Target, a DUF1569 domain-containing protein from Terriglobus: MTAAQAVCHMTDSLLYGLNRRTIHTRIKPPLPVGVYKWLALNFPTKWPKGVPTTPEMKQGVGGTPPAEFQCDREALLQALDAFAANREDWPPHPIFAGMTTGEWHRWAWLHTDHHLRQFGR

Starting antibody Fv, with heavy and light chains each numbered sequentially: VH: QVQLQQSGPGLVKPSQTLSLTCGISGDSISSTPAEWNWLRQSPSRGLEWLGRTYYNGKWYNDYAVSMKSRITINPDTSRNQFSLQLNSVTPEDTAVYYCARIVEEYSEDTVSYTIVWGRGTLVTVSS VL: QSVLTQPPSASGTPGQRVTISCSGSSSSPFAVPWNWYQQVPGKPPKLLIYYHNKRPSGVSDRFSGSKSGTSASLAISGLQSEDEADYYCEALDRLEYTWVFGGGTKLTVL

The two are predicted to dock like this:
Amino acid sequence: MTAAQAVCHMTDSLLYGLNRRTIHTRIKPPLPVGVYKWLALNFPTKWPKGVPTTPEMKQGVGGTPPAEFQCDREALLQALDAFAANREDWPPHPIFAGMTTGEWHRWAWLHTDHHLRQFGR
Amino acid sequence: QVQLQQSGPGLVKPSQTLSLTCGISGDSISSTPAEWNWLRQSPSRGLEWLGRTYYNGKWYNDYAVSMKSRITINPDTSRNQFSLQLNSVTPEDTAVYYCARIVEEYSEDTVSYTIVWGRGTLVTVSS
Amino acid sequence: QSVLTQPPSASGTPGQRVTISCSGSSSSPFAVPWNWYQQVPGKPPKLLIYYHNKRPSGVSDRFSGSKSGTSASLAISGLQSEDEADYYCEALDRLEYTWVFGGGTKLTVL
């Protein structure tokens, strides 16, 4: 996944949490959902590479393709601002199902960190 | 085979509410991943997307930014139909109105995109 | 007024290749062209291209789509008289998650 594709993927994921993008596919975790969610959000290790994503969000399948990087970056920054301000009406997460505002905000930080680390940051 | 049947009045007076209905045959309004859309087309504005409703654990609505203050789209599961209400209409709202079923289906590495359109309803806003 | 700009008309002769452009506004960073529609008078639009370059089942491979930055193109090869129609581009505004259409291009087959 290129840097431009990662920017678009992160934006799509944030827009889903804001109910601005639809995802119908669910991913069955390898553990009971509550345990898997707790581990992903609270365990002090970095997320492994290859964490599954839904086909709706996958670059090259349903993910929004890159346009111009400056435009793609601005979209991400605006999505991050809107996400940080959101406090209610959260959809079910494709893997973790129901999540609180605090869990969604922690997920956003971890998800963004995960993808940015793939580019040496 | 999915088909959409539009109904509603073709003439509406300014300041009143435009109300249209789209009946669904061959599918359920609650089906996933189907999304139920309203659009319109006029000579002055061309094609415009107005909004959609869809079910994903609960009912969601998305509306065009220009329409958010005036538009409501409601599902009716008991009649298997969805409606458009547009308040405070002006002659600029004169258009052919379309309902549409849009589906994105995903496989492991592909996506398909299907649209089924209603036949369209001309709505004229005039005194 | 459309956020996506198309030429109001285009023309070609049978057998030629014609392209129709669609340009996003620099003031709308999210208006990326996605889809192309063909509309024959008196009928609803028909989807020709989705996800900028994919064709639905039943659409001729004479139709192809491409994108560059905030712009897209529809190409029609082997032009036929039946291709005379209006053509619209459509993009998703990624911030508001709303659809926007171009103003349309009337294609005439000479």

All structures and changes in binding below come from computation, and none has been checked by experiment.

## Heavy P33S

Heavy P33, in CDR-H1, rests against target H24. What happens if it becomes serine?

Prediction: Computed binding goes down, and the starting design remains the running best. The mutant has no reliable pose, so any explanation is tentative, but proline may supply both a packing surface and loop rigidity.

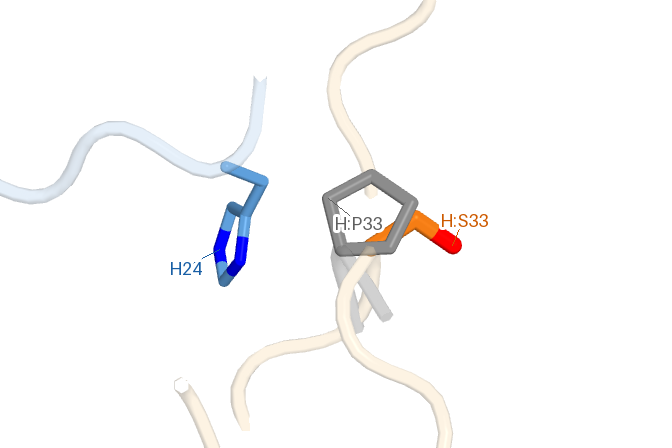
Heavy P33S overlaid on the earlier pose near target H24, with the old side chain gray, the new one orange and target residues blue. Only one of the repeated predictions is pictured each time, with dashes for its possible hydrogen bonds; some don't hold up in repeat predictions, and the text doesn't count them.

## Heavy Y54R

Heavy Y54, in CDR-H2, packs against target T22 and H24. How does arginine compare?

Prediction: The modelled interface improves, and this mutant becomes the running best. R54 hydrogen-bonds to the target N19 backbone. Heavy Y60 also bonds to N19, and heavy K58 forms a salt bridge with target D89, although heavy N56 loses its bond to target I23 and light V32 leaves target A67. A long, flexible hydrogen-bond donor seems to suit this loop's backbone.

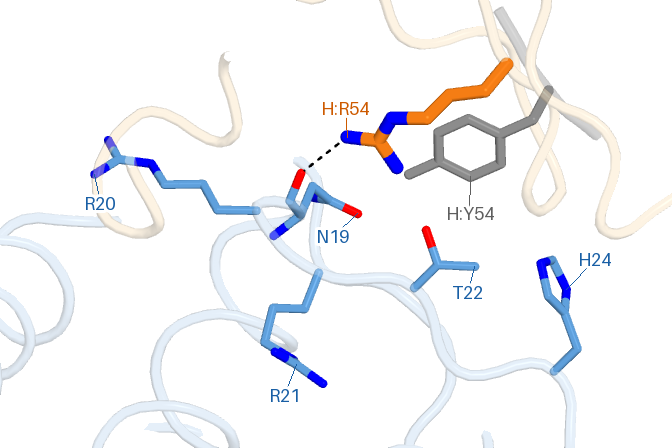
Heavy Y54R beside target N19, T22 and H24.

## Heavy R54F with light Y97F

Heavy R54 bonds to the target N19 backbone, while light Y97, in CDR-L3, packs on target R20 and R21 and bonds to T22. What if both become phenylalanine?

Prediction: A large predicted loss, with no dependable pose. Both mutations remove hydrogen-bonding groups, but their effects cannot be separated.

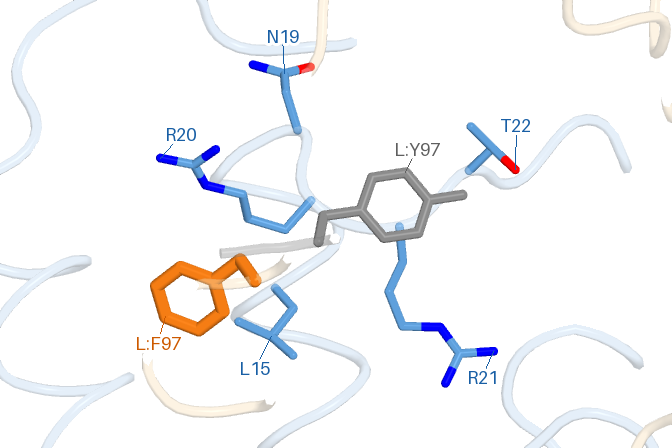
Light Y97F beside target R20, R21 and T22.

## Heavy T32S

Heavy T32, in CDR-H1, lies against target H24. Does removing its methyl group matter?

Prediction: Computed binding is essentially unchanged, and T32 stays. Serine still touches H24, suggesting that the methyl adds little.

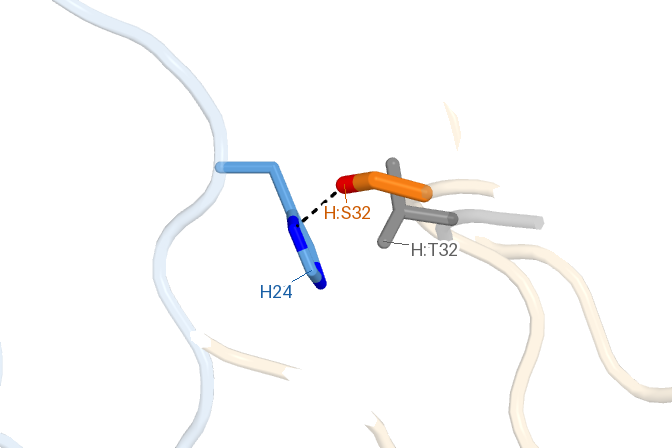
Heavy T32S beside target H24.

## Heavy R54T

Heavy R54 reaches the target N19 backbone. What does a short polar threonine do there?

Prediction: The calculation disfavors it. T54 only grazes target T22, and heavy Y60 loses its bond to N19, though heavy R52 gains one to the target R20 backbone. Polarity without arginine's reach appears insufficient.

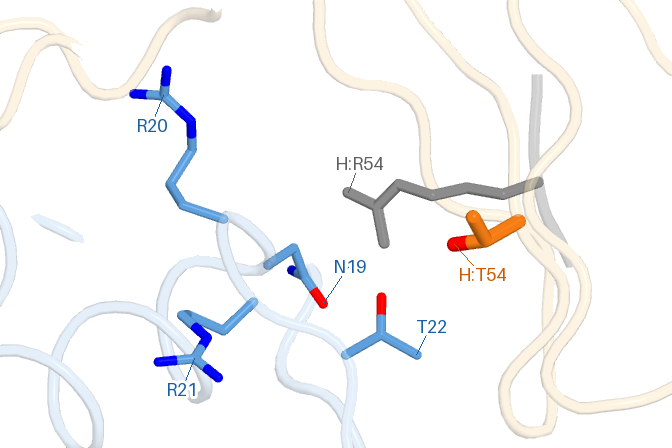
Heavy R54T beside target N19, R20 and T22.

## Light E96Q

Light E96, in CDR-L3, makes no consistent target contact. What follows from neutralizing it to glutamine?

Prediction: The modelled interface is about as good as before, and E96 is kept. Q96 brushes target R20 and heavy R52 bonds to that residue's backbone, apparently for little net effect.

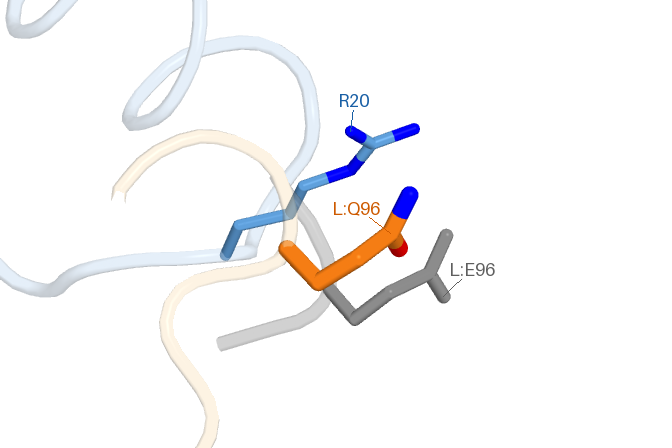
Light E96Q beside target R20.

## Light R94I

Light R94, in CDR-L3, packs on target T64 and forms a salt bridge with target D72. How does isoleucine fare?

Prediction: A predicted gain, so I94 joins heavy R54 in the running best. Isoleucine gives up the salt bridge but packs on T64 and A75. Burying a charged group is costly, and a compact hydrophobic side chain may suit this patch better.

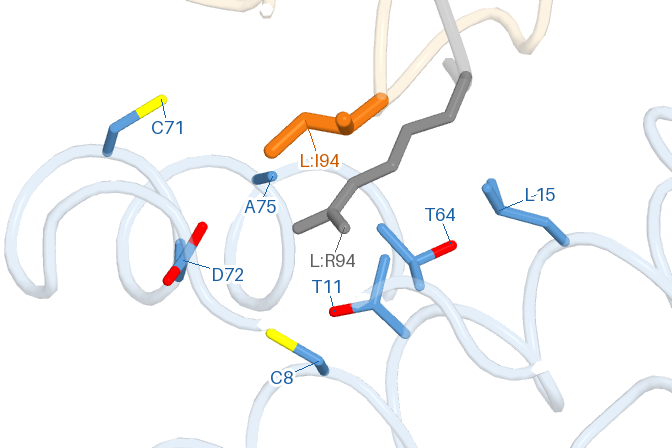
Light R94I beside target T64, D72 and A75.

## Heavy R54Y

Heavy R54 now bonds to target T22 as well as the N19 backbone. What does returning to tyrosine do alongside light I94?

Prediction: The modelled interface deteriorates sharply. Packing on target T22 and H24 returns, as does the heavy N56 bond to target I23. However, the bonds from heavy R54 and Y60 to N19 vanish, along with the heavy K58 salt bridge to target D89. Arginine seems to support a wider polar network.

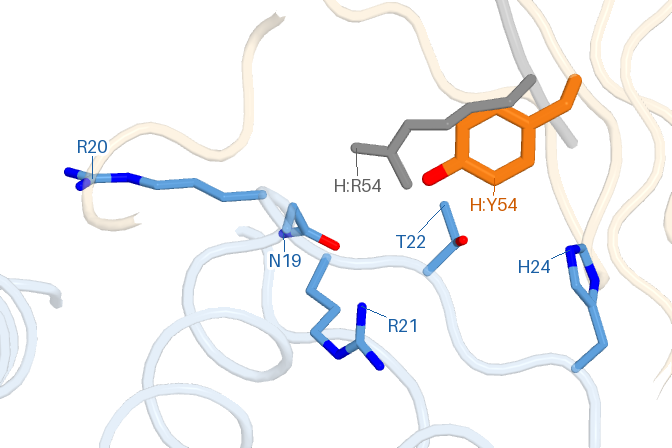
Heavy R54Y beside target N19, T22 and H24.

## Light Y51S

Light Y51, in CDR-L2, covers target G62. What if it shrinks to serine?

Prediction: Computed binding holds roughly level, and Y51 remains. Serine has no lasting contact, light W34 leaves target T64, and light H52 leaves target P65. These contacts appear to contribute little.

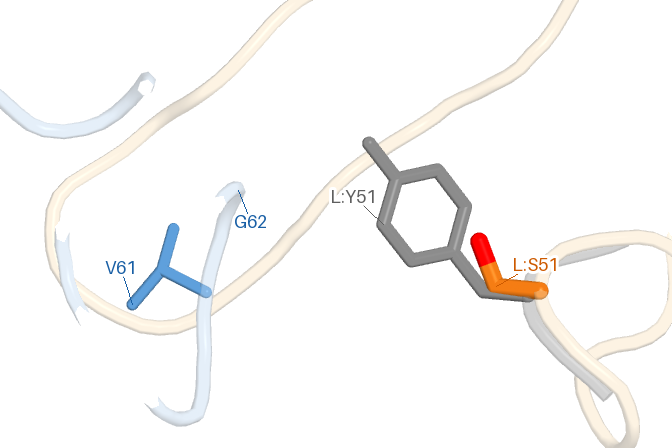
Light Y51S beside target V61 and G62.

## Heavy N56S

Heavy N56, in CDR-H2, now sits against target T22. Does serine make a difference?

Prediction: The calculation shows no clear preference, so N56 is retained. S56 only skims target H24 and R26, and light H52 loses contact with target P65. Either small polar residue seems acceptable.

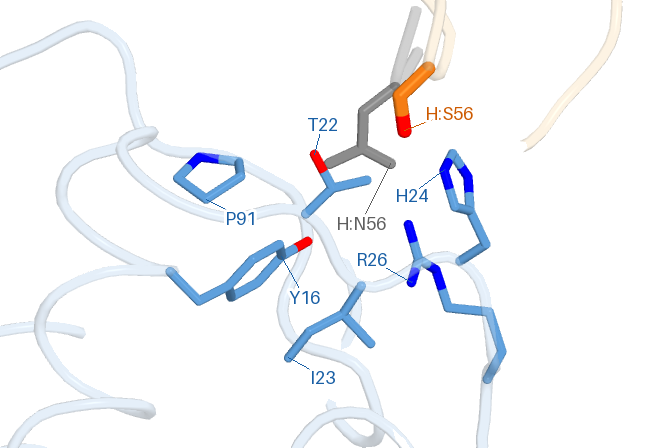
Heavy N56S beside target T22, H24 and R26.

## Heavy R54Y with light Y51S

Heavy R54 bonds to target N19 and T22, and light Y51 packs on target G62. How do tyrosine and serine, respectively, behave together?

Prediction: The pair is predicted to impair binding severely, and no trustworthy pose emerges. Since R54Y alone brings a large predicted loss and Y51S alone is neutral, losing arginine is the likely cause.

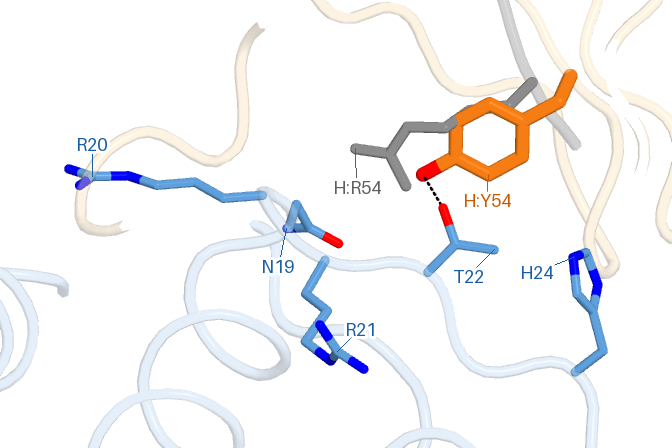
Heavy R54Y beside target N19, T22 and H24.

## Light L95V

Light L95, in CDR-L3, packs on target Q78 and A79 while its backbone bonds to target R20. What about the shorter valine?

Prediction: Computed binding goes down. The backbone bond survives, but V95 touches target A75 in place of Q78 and A79. Leucine's extra length probably fits this helical surface better.

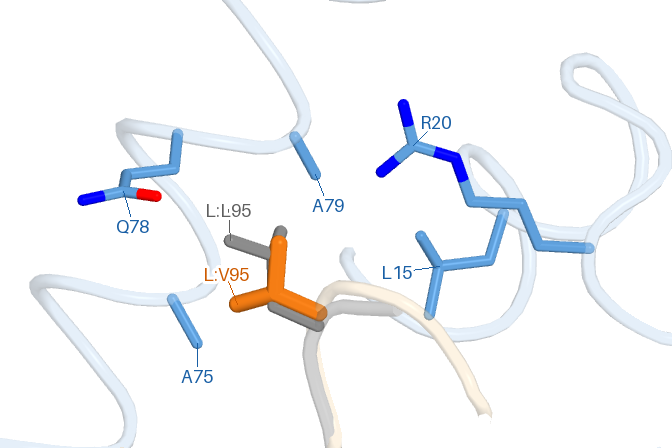
Light L95V beside target R20, A75, Q78 and A79.

## Light Y97S

Light Y97 lies along target R20 and R21. What happens with serine, a hydroxyl without the ring?

Prediction: A predicted loss. S97 packs on R20 and bonds to its backbone but no longer touches R21. The new bond apparently cannot replace tyrosine's breadth and reach.

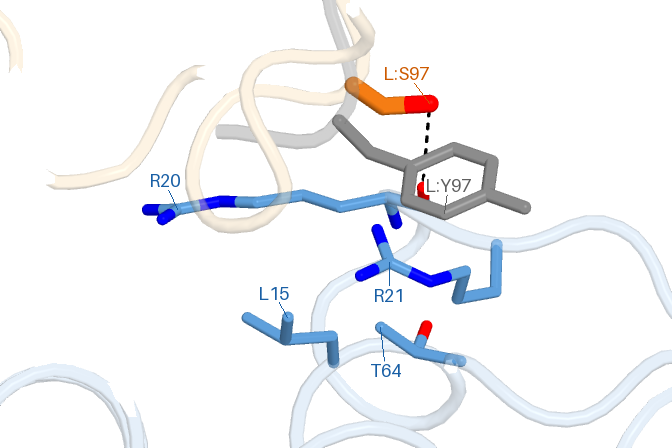
Light Y97S beside target R20 and R21.

## Heavy T110S with light D93L

Heavy T110, in CDR-H3, has only a glancing contact with target V61, and light D93, in CDR-L3, has no persistent one. What do serine and leucine, respectively, bring?

Prediction: The pair is favored by the calculation, and both enter the running best. S110 still just brushes V61, and L93 makes no regular contact. Elsewhere, heavy Y106 packs on V61, heavy D109 forms a salt bridge with target K58, and light Y97 bonds to the target T22 backbone, while a light E96 salt bridge to target R20 is lost. The effect may be indirect, through loop shape, and neither mutation can be credited alone.

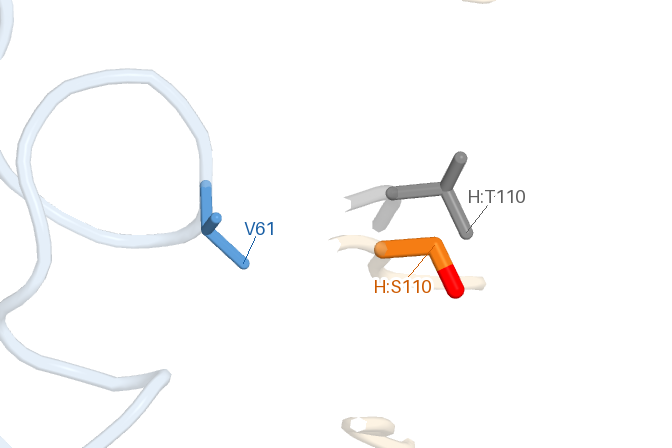
Heavy T110S beside target V61.

## Light F30H with light P33R

In CDR-L1, light F30 packs on target C71, E74 and A75, while light P33 makes no stable contact. What if they become histidine and arginine, respectively?

Prediction: The modelled interface deteriorates. H30 keeps the packing and bonds to the C71 and A75 backbones, R33 finds no steady partner, and light V32 meets target T64. However, heavy Y106 leaves target V61, light W34 leaves target P65, and heavy D109 loses its salt bridge. A more polar ring or a loop lacking proline could be responsible.

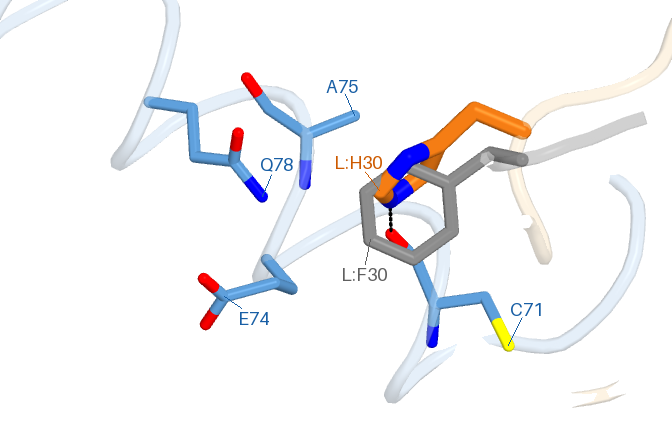
Light F30H beside target C71, E74 and A75.

## Light Y97H

Light Y97 packs on target R20 and R21 and now bonds to both the backbone and side chain of T22. How does histidine's smaller ring compare?

Prediction: It is predicted to impair binding. H97 keeps the packing but not the T22 bonds. Heavy E35 also loses its bond to T22, and light I94 its backbone bond to R21. Light L95 shifts from target L15 to A79, and heavy N56 touches T22. A ring alone seems insufficient without tyrosine's far-reaching hydroxyl.

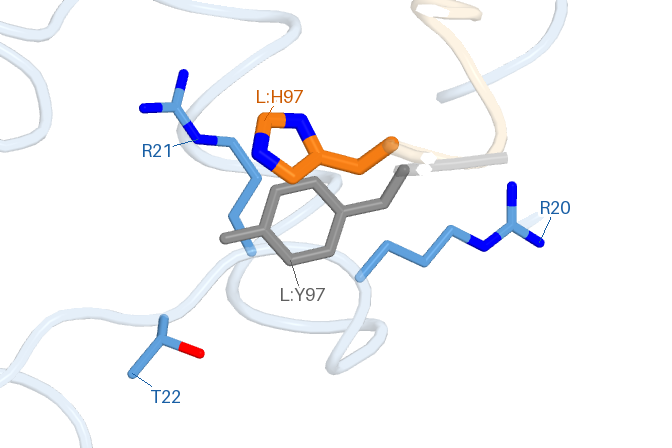
Light Y97H beside target R20, R21 and T22.

## Light Y97T

Light Y97 still spans target R20, R21 and T22. What does the branched threonine do?

Prediction: Computed binding drops steeply. Like serine, T97 packs on R20 and bonds to its backbone, missing R21 and T22. Light I94 loses its R21 bond, and light L95 again trades target L15 for A79. Lost reach probably matters, though the contacts do not clearly explain why the predicted drop is so large.

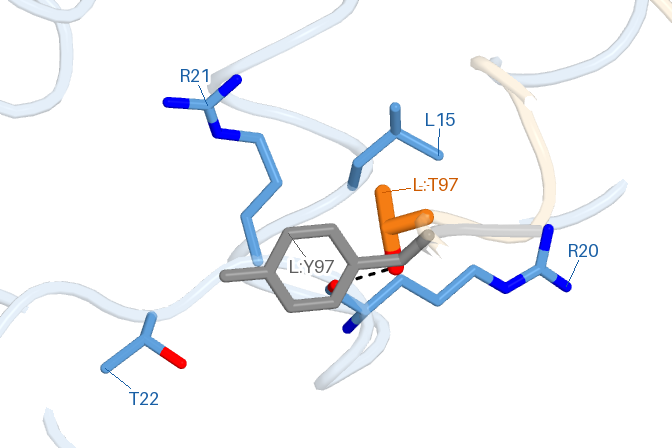
Light Y97T beside target R20, R21 and T22.

## What this target wants

The overall best design carries heavy Y54R and T110S with light D93L and R94I. It has a confidently modelled interface and is predicted to bind far better than the start.

Final sequence: VH: QVQLQQSGPGLVKPSQTLSLTCGISGDSISSTPAEWNWLRQSPSRGLEWLGRTRYNGKWYNDYAVSMKSRITINPDTSRNQFSLQLNSVTPEDTAVYYCARIVEEYSEDSVSYTIVWGRGTLVTVSS VL: QSVLTQPPSASGTPGQRVTISCSGSSSSPFAVPWNWYQQVPGKPPKLLIYYHNKRPSGVSDRFSGSKSGTSASLAISGLQSEDEADYYCEALLILEYTWVFGGGTKLTVL

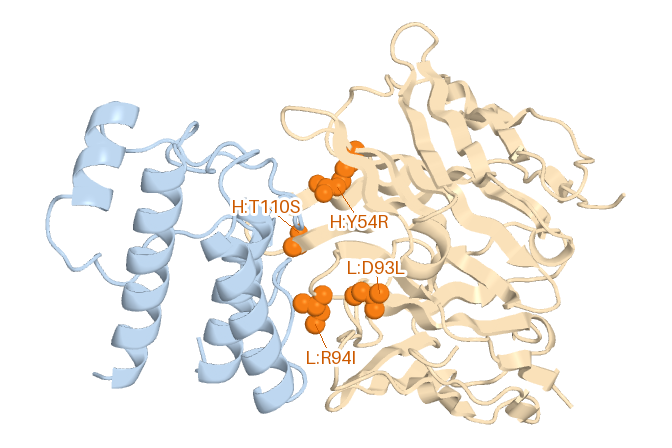
The whole final complex, with the target pale blue, the binder pale orange and side chains that differ from the start as orange spheres.

The predictions favor a close polar fit to the target loop from N19 to H24. Arginine at heavy 54 reaches the N19 backbone, with heavy Y60 alongside. Tyrosine at light 97 combines packing on R20 and R21 with hydrogen bonds to T22, which heavy E35 also engages. Proline at heavy 33 is preferred over serine against H24.

Around the target helix from C71 to A79, the predictions favor hydrophobic side chains: isoleucine at light 94, leucine at light 95 and, less certainly, phenylalanine at light 30. Heavy Y106 adds packing, and heavy K58 and D109 pair with target D89 and K58, respectively, though none of these is tested directly. Heavy S110 and light L93 are supported only as a pair.

Heavy 32 and 56 and light 51 and 96 tolerate the mutations tried. The predictions argue against tyrosine or threonine at heavy 54, smaller side chains at light 95 or 97, and combining light F30H with P33R.